Scientist: The target is the inner membrane protein VirB8 from Enterobacteriaceae: MDNHTGRVEHVTRTSKTSLTATEAYQKAMAANYVKVRERYVYPSLQDDYETVQVYNAPQVNDDYLALYAGKNAPDKVYKNGAHTVKVEILSNQITDATAPDRVATIRYKKIIRRLADNSTRNEYWDARFTFHSNPDKEMSDAGTRDQLLRLYRHQLADRPRNPGR

The starting minibinder, 67 residues long, is: GRSKAEVLARQGFYIKLTRKEIEELRAKLSPKRRESADRILAVAAKYPPDTKFRVIFKGNELYIELD

Predicted complex (target, then binder):
């Protein structure tokens, strides 16, 4: 149950208004991170692997590298080019933390396809992460304009009841 | 390996914004992104004020498409 303000809804009166441009940017960046981290397309895996690391703060990145070094590495799980994984964002909520930090709460579906017979299965996931966003910074080798500070994610047992919330 | 700037220039994401919302975001962007935003604002100025655009962020560049 969610007691946060409905600052995303001014459909008829209190809810509904468009997000500020900054909030729209942050939602899109957060969704993009989840998509790049969680999708699997073997020919582009190295590119996605590098992209995710640019966004990760050190602790998040240590966990990410450990995943790829272990038995549950995506290329082991999905058997190289034998499968693809597509990500569909089901809901995307940004809330405040201590400035300049924000919290993203994203529910998403992984559509896992076996290329040999084109069969698919779905997994439903929740991701929650703290990030900060500095759109006023230039990208450099010393830093990044957007960085994920902490990340928790877990697989859900079934489809979320209200995925668009 | 590749620099962080090179990595992020390879892929992008988009948001849907009106011209006024692009102007609001522009004020908070880095100098390079701001230059790119000014170019897309010149294009956006040719459309009605409530037009929604796909604004694509790709490294330090912004691109614009009609929705």

Where does it sit?

Colleague: Its first helix lies against target Glu50, Thr51, Val54 and Tyr55. A strand covers the target helix bearing Ala24, Tyr25, Ala28, Met29 and Asn32, and residues around binder Ser30 meet the target loop from Pro135 to Arg145. Every structure and binding outcome here is computed, and none is measured.

Scientist: Does p.Phe57Val improve the binder's affinity?

Colleague: No, predicted affinity drops sharply. Binder Phe57, on the second strand, rests against target Tyr25, and the mutant has no reliable docked position. Valine is probably too short to replace that ring.

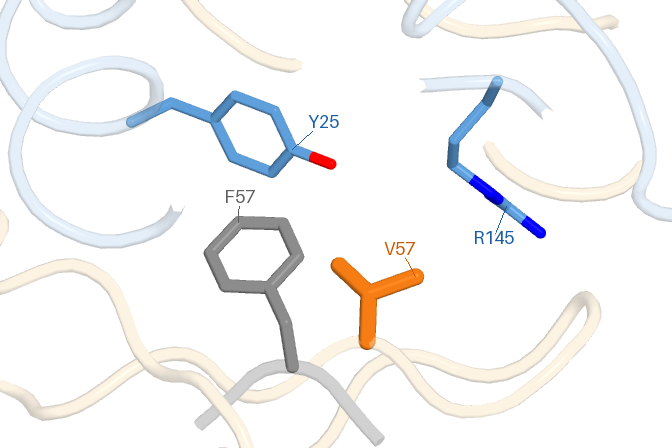
The p.Phe57Val mutant overlaid on the earlier pose near target Tyr25 and Arg145, with the old side chain gray, the new one orange and target residues blue. Each close-up shows one of several predicted models, with close polar atoms joined by dashes; the text follows the consensus of the predictions, so the two can differ.

Scientist: Is p.Phe13Tyr/p.Lys32His expected to keep, gain or lose binding?

Colleague: Likely to lose a great deal. Binder Phe13, on the first strand, covers target Tyr25, Ala28, Met29 and Asn32, while binder Lys32 touches target Glu138 and forms a backbone hydrogen bond with it. The mutant cannot be placed with confidence, and either substitution could be responsible.

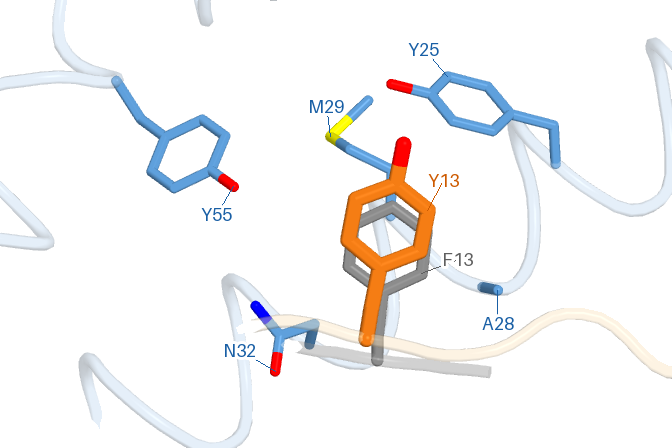
The p.Phe13Tyr substitution overlaid on the earlier pose, with target Tyr25, Ala28, Met29 and Asn32.

Scientist: Would you keep p.Ile15Val or drop it?

Colleague: Keep it; predicted binding improves, making this the baseline. Binder Val15 retains isoleucine's contacts with target Ala24 and Tyr25 and adds Ala28. Binder Leu25 now reaches target Tyr25 too. Removing one carbon may let the strand settle more snugly against the helix.

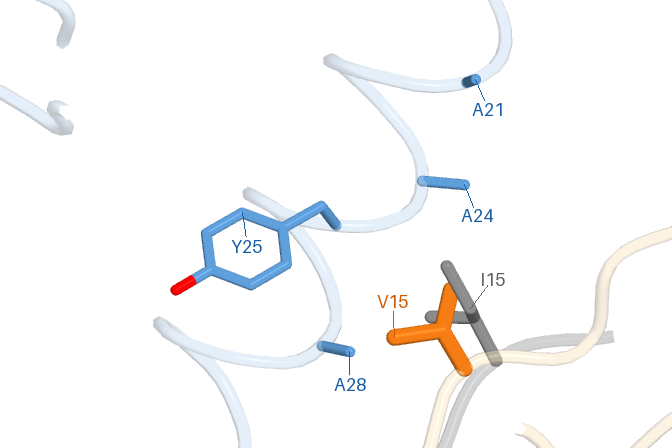
The p.Ile15Val substitution beside target Ala24, Tyr25 and Ala28.

Scientist: If I introduce p.Lys4Arg/p.Leu25Glu, does binding go down?

Colleague: Yes, it is predicted to drop steeply. Binder Lys4 lies against target Val54 and Asp141, and binder Leu25 against target Ala21 and Tyr25. No dependable pose remains. A charge on that nonpolar patch is a plausible cause, though the substitutions are not separated.

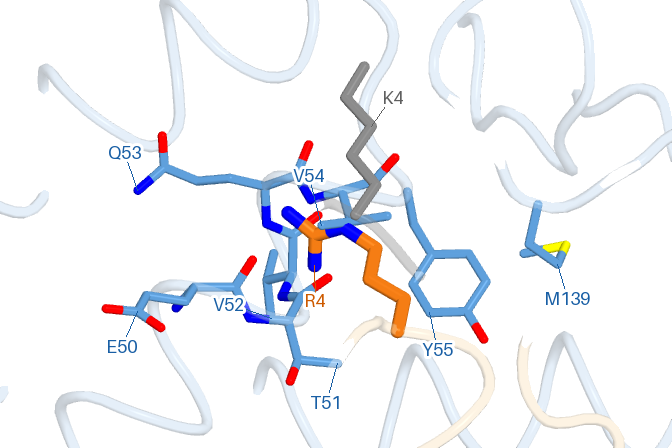
The p.Lys4Arg substitution overlaid on the earlier pose, near target Glu50, Val54 and Tyr55.

Scientist: Does p.Gln11Glu raise affinity?

Colleague: No, modelled affinity drops. Binder Gln11, in a loop, hydrogen-bonds to target Arg39 and Asp48. Glutamate loses both bonds and touches target Thr51, with its negative charge near Asp48. That repulsion seems to outweigh the new hydrogen bonds from binder Arg10.

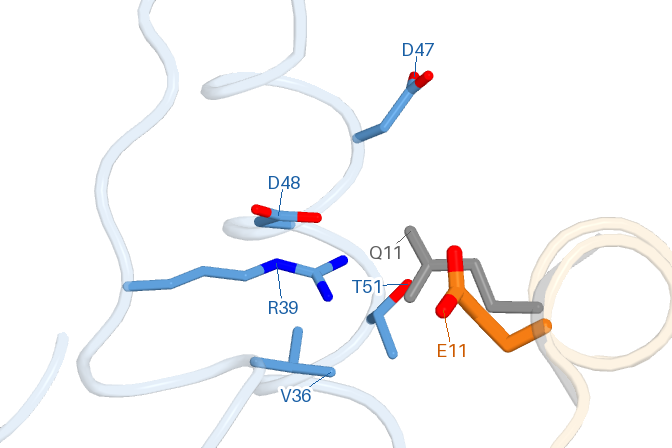
The p.Gln11Glu substitution among target Arg39, Asp48 and Thr51.

Scientist: What is expected of p.Lys28Ser: binding kept, gained or lost?

Colleague: Likely kept at about the same level, and the baseline stays. Binder Lys28, on the second helix, hydrogen-bonds to target Thr22 and the backbone of Asp136. Serine only grazes target Pro135 and Arg145, so those bonds appear dispensable here.

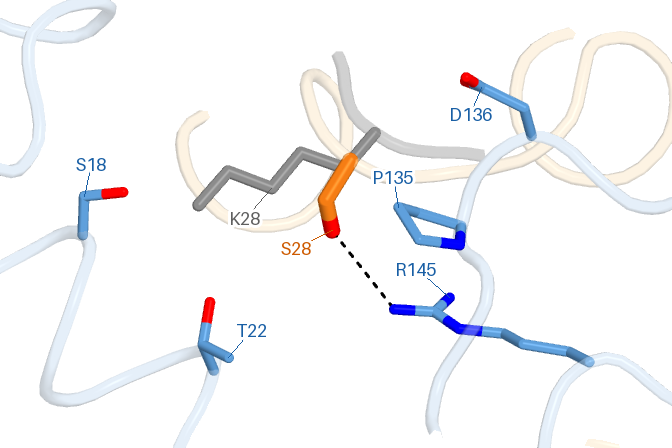
The p.Lys28Ser substitution near target Thr22, Pro135, Asp136 and Arg145.

Scientist: Keep or drop p.Leu17Val?

Colleague: Drop it; predicted binding suffers. Binder Leu17 merely brushes target Ala24, and valine makes no lasting contact. Binder Glu24 gains target Thr17, but binder Leu25 leaves target Tyr25, so the cost may be indirect.

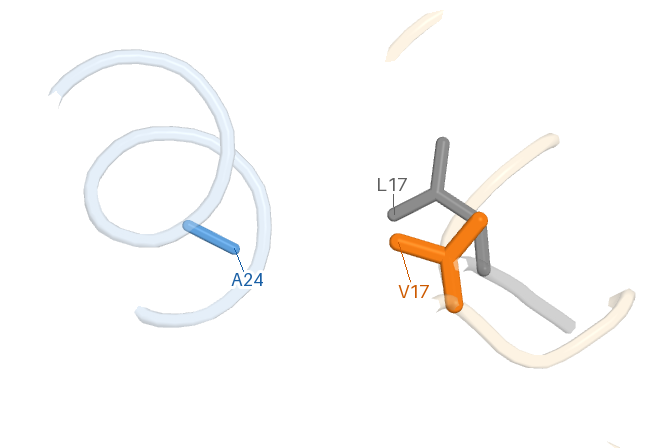
The p.Leu17Val substitution opposite target Ala24.

Scientist: With p.Phe13Trp/p.Lys28Ser, does binding fall?

Colleague: No, it is predicted to rise, and both substitutions enter the baseline. Binder Trp13 covers the same target residues as phenylalanine, while binder Ser28 makes a backbone hydrogen bond with target Arg145. Some neighbouring contacts go, including binder Val15 against target Tyr25. Since the serine alone changes little, the broader ring probably supplies the gain.

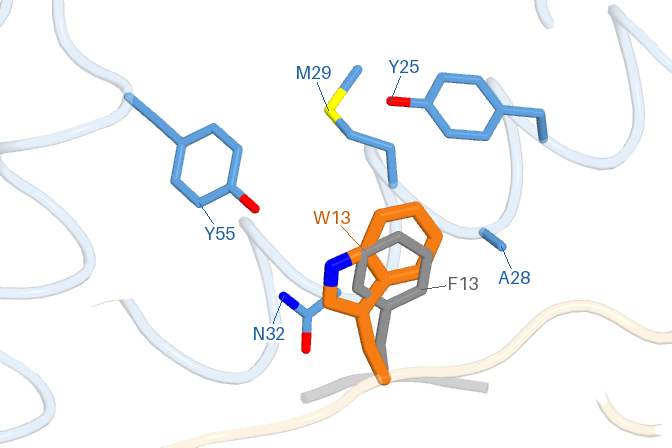
The p.Phe13Trp substitution against target Tyr25, Ala28, Met29 and Asn32.

Scientist: Does affinity improve with p.Val15Ile/p.Ser30Leu?

Colleague: No, computed affinity falls a long way. Binder Val15 sits on target Ala24 and Ala28, and binder Ser30 lightly touches target Glu138 and Ser140. The mutant finds no convincing pose. Isoleucine restores an earlier, less favored residue, and leucine may crowd the target loop; their shares are unclear.

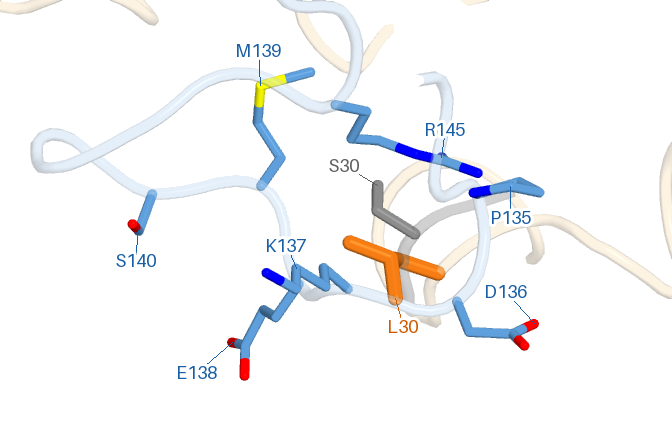
The p.Ser30Leu substitution by the target loop, including Pro135, Glu138 and Ser140.

Scientist: Should p.Val7Ala keep, gain or lose binding?

Colleague: It is expected to lose heavily. Binder Val7, on the first helix, fits against target Glu50, Thr51 and Val54, whereas alanine touches only Asp47. Binder Leu8 also loses target Tyr55, and binder Arg10 its salt bridge to target Glu50. Despite new contacts at the target loop, the helix seems to need valine's bulk.

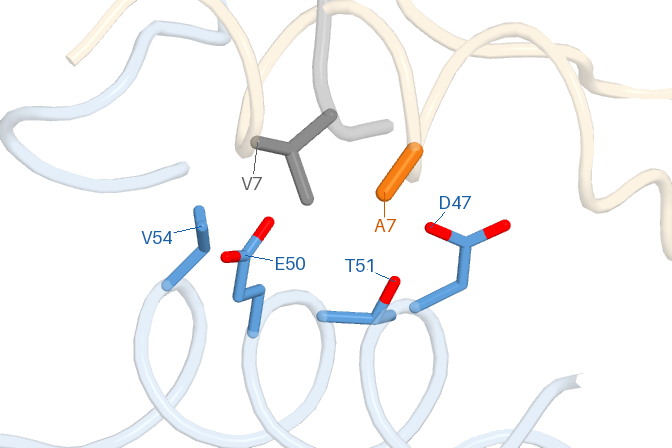
The p.Val7Ala substitution with target Asp47, Glu50, Thr51 and Val54.

Scientist: Would you keep or drop p.Gln11His/p.Ser28Thr?

Colleague: Keep it; modelled binding improves, and both join the baseline. Binder Gln11 hydrogen-bonds to target Asp48 and Thr51 at this stage; histidine bonds to Asn32 instead and leans on Thr51. Binder Thr28 gives up the bond to target Arg145 and makes only glancing contacts. Binder Ser3, Ala5 and Leu8 gain target Asp141, Ser140 and Met139, respectively. Neither substitution can be credited alone.

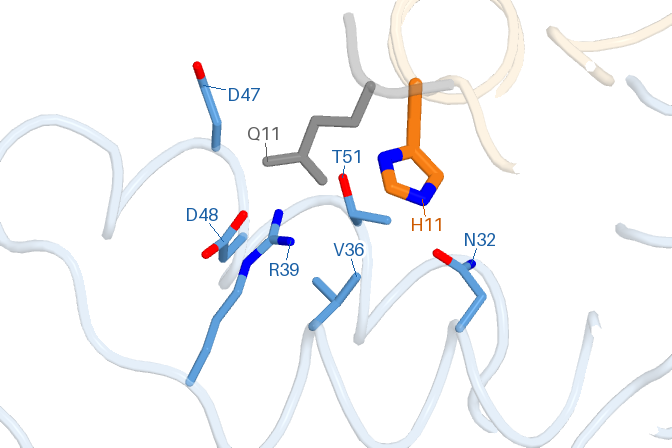
The p.Gln11His substitution near target Asn32, Asp48 and Thr51.

Scientist: If I make p.Trp13Pro/p.Thr28Lys, does binding go down?

Colleague: Yes, the predicted drop is severe, with no trustworthy pose. Proline removes the ring covering target Tyr25 through Asn32 and tends to disrupt strands. Lysine replaces a threonine that hardly meets the target. Both could contribute.

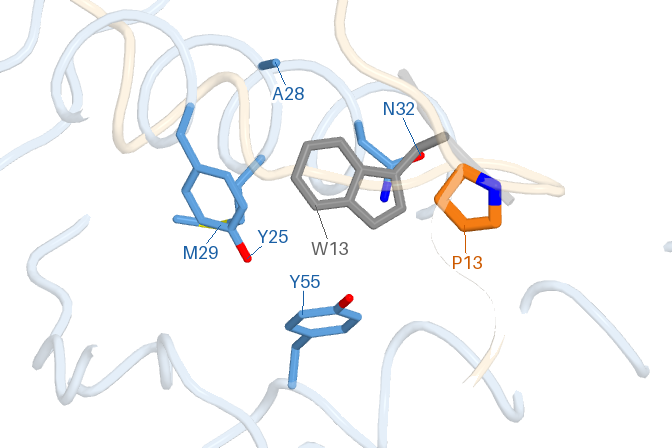
The p.Trp13Pro substitution overlaid on the earlier pose, with target Tyr25, Ala28, Met29 and Asn32.

Scientist: Does p.Glu24Val/p.Phe57Tyr improve affinity?

Colleague: No, predicted affinity drops substantially. Binder Val24 touches target Thr17 and Ala21 as well as glutamate's partner, Ser18, and binder Tyr57 still meets target Tyr25. However, binder Arg33 loses its hydrogen bond to target Tyr25, and binder Ser30 and Lys32 lose contacts with the target loop. Those losses may matter more, whichever substitution causes them.

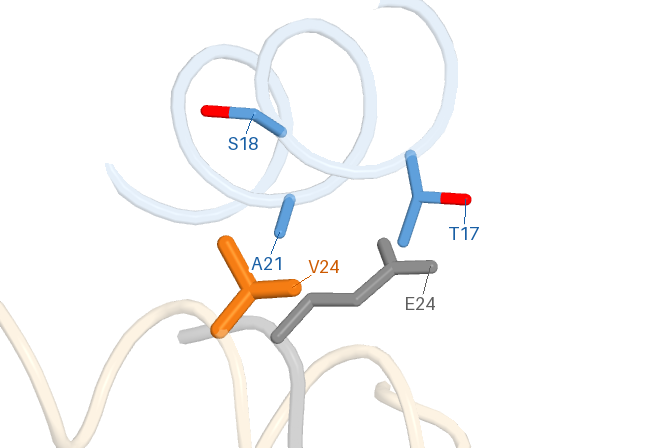
The p.Glu24Val substitution beside target Thr17, Ser18 and Ala21.

Scientist: Is p.Leu17Val/p.Lys32Glu likely to keep, gain or lose binding?

Colleague: Likely to lose much of it. Binder position 17 skims target Ala24 either way, but binder Glu32 trades lysine's contacts with target Glu138 for a close like charge. Binder Ser3, Ala5 and Ser30 also lose contacts along that loop. Repulsion plausibly adds to the cost valine shows on an earlier baseline.

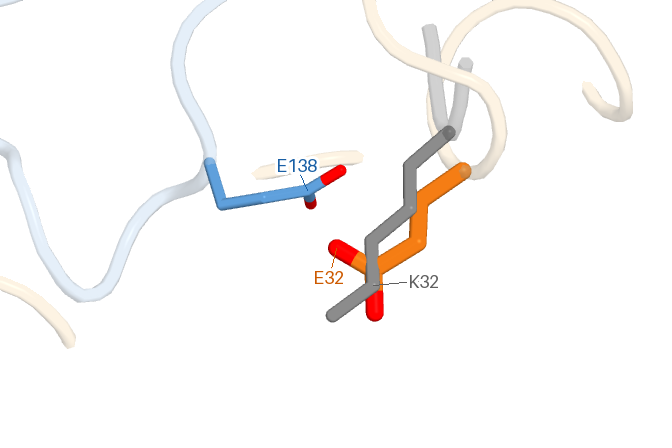
The p.Lys32Glu substitution next to target Glu138.

Scientist: And p.His11Phe/p.Leu25Met, keep or drop?

Colleague: Drop it; computed binding suffers badly. Binder Phe11 touches target Asn32, Val36, Thr51 and Tyr55, but cannot make histidine's hydrogen bond. Binder Met25 keeps target Tyr25 and loses Ala21, and binder Ser3 and Ser30 lose hydrogen bonds to the target loop. The extra packing apparently fails to cover these combined losses.

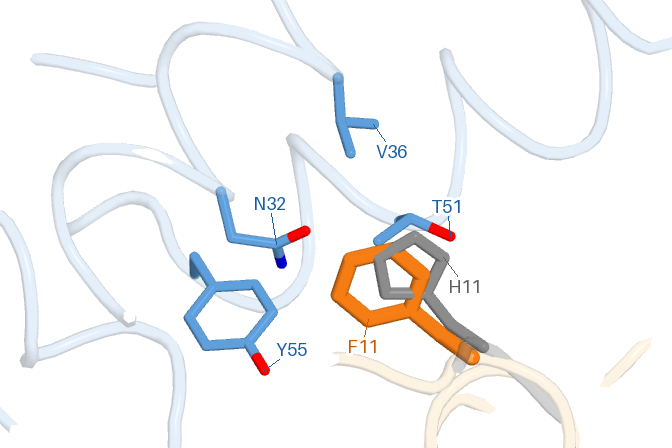
The p.His11Phe substitution among target Asn32, Val36, Thr51 and Tyr55.

Scientist: Does binding go down with p.Glu21Arg?

Colleague: Yes, it drops markedly in the prediction. Binder Glu21, on the second helix, scarcely reaches target Ala21. Arginine rests on target Thr17, and binder His11 gains packing with target Asn32. These contacts do not explain the loss.

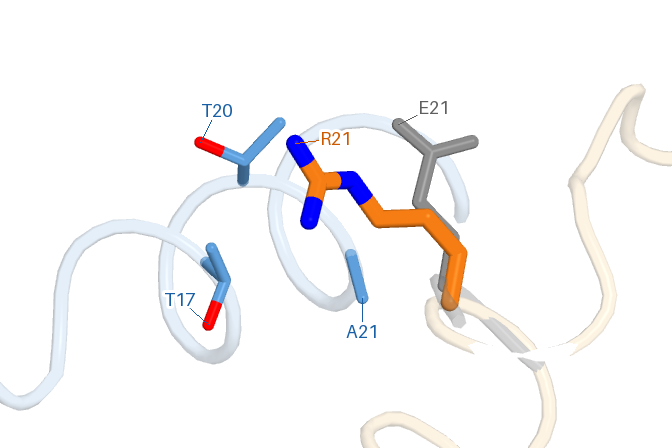
The p.Glu21Arg substitution near target Thr17, Thr20 and Ala21.

Scientist: Is affinity better with p.Thr28Lys alone?

Colleague: No, predicted affinity is far lower. Binder Lys28 regains its backbone bond with target Asp136, but binder Leu8 loses target Thr144. Contacts account poorly for so large a drop. Lysine and serine are comparable earlier, so this position seems to depend on its surroundings.

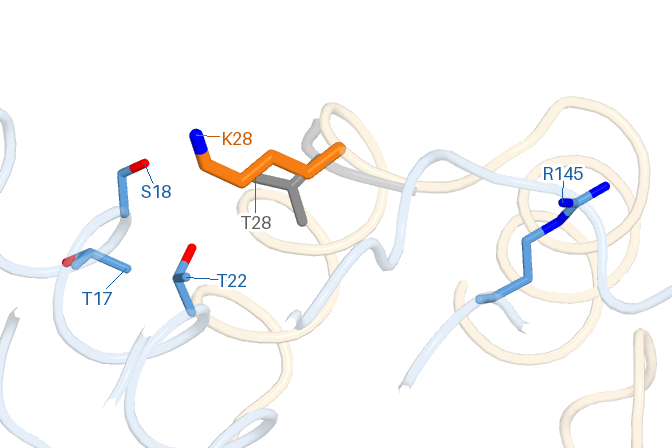
The p.Thr28Lys substitution with target Ser18, Thr22 and Arg145.

Scientist: Would p.Leu17Met/p.Glu21Phe keep, gain or lose binding?

Colleague: It is expected to lose a lot. Binder Met17 stays marginal, while binder Phe21 spreads over target Leu19, Thr20, Ala21 and Ala24, which glutamate largely leaves free. Meanwhile binder Ser30 loses its backbone bond to target Pro135 and its contact with Asp136. The pair may gain at one edge by unseating another.

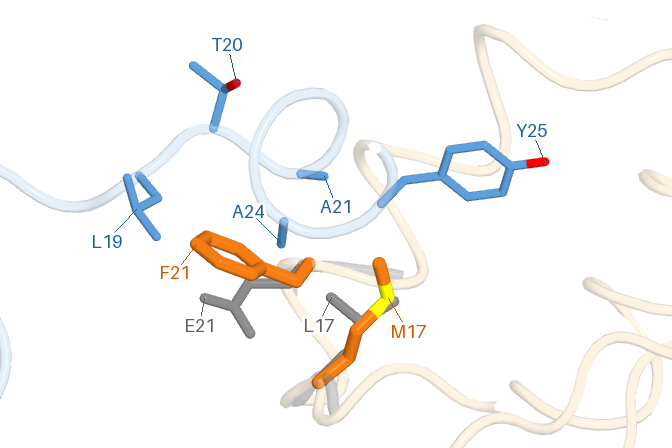
The p.Leu17Met/p.Glu21Phe substitutions near target Leu19, Thr20, Ala21, Ala24 and Tyr25.

Scientist: Which design is best overall?

Colleague: The one carrying p.Gln11His/p.Phe13Trp/p.Ile15Val/p.Lys28Thr, with a confidently modelled interface and predicted binding far better than the start: GRSKAEVLARHGWYVKLTRKEIEELRATLSPKRRESADRILAVAAKYPPDTKFRVIFKGNELYIELD

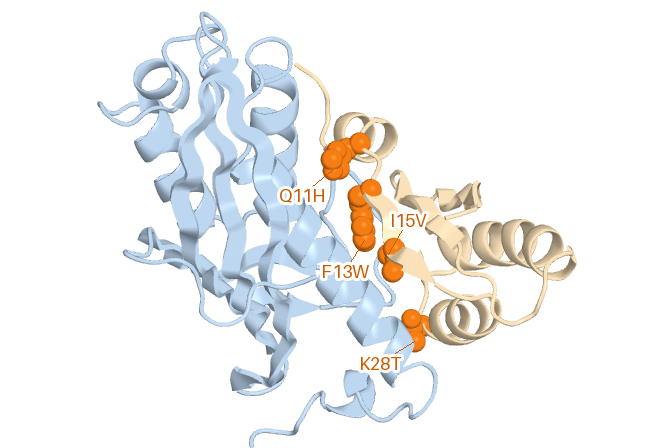
The final complex, with the target pale blue, the binder pale orange and side chains that differ from the start as orange spheres.

Scientist: So what does this target want?

Colleague: The predictions favor nonpolar cover around target Tyr25: a broad ring at binder position 13, compact valine at 15, leucine at 25 and phenylalanine at 57. Binder Val7 and Leu8 carry the patch around target Val54. At binder position 11, they favor an uncharged hydrogen-bonding side chain, with histidine in the best design. Along the target loop, they favor keeping binder Ser30 and Lys32, with threonine at 28 in this setting.

They argue against shrinking binder positions 7, 17 or 57, replacing binder Glu21, and placing acids beside target Asp48 or Glu138, though evidence from paired substitutions is less certain. Mutants that add contacts at the rim while losing them at the target loop are generally predicted to bind worse.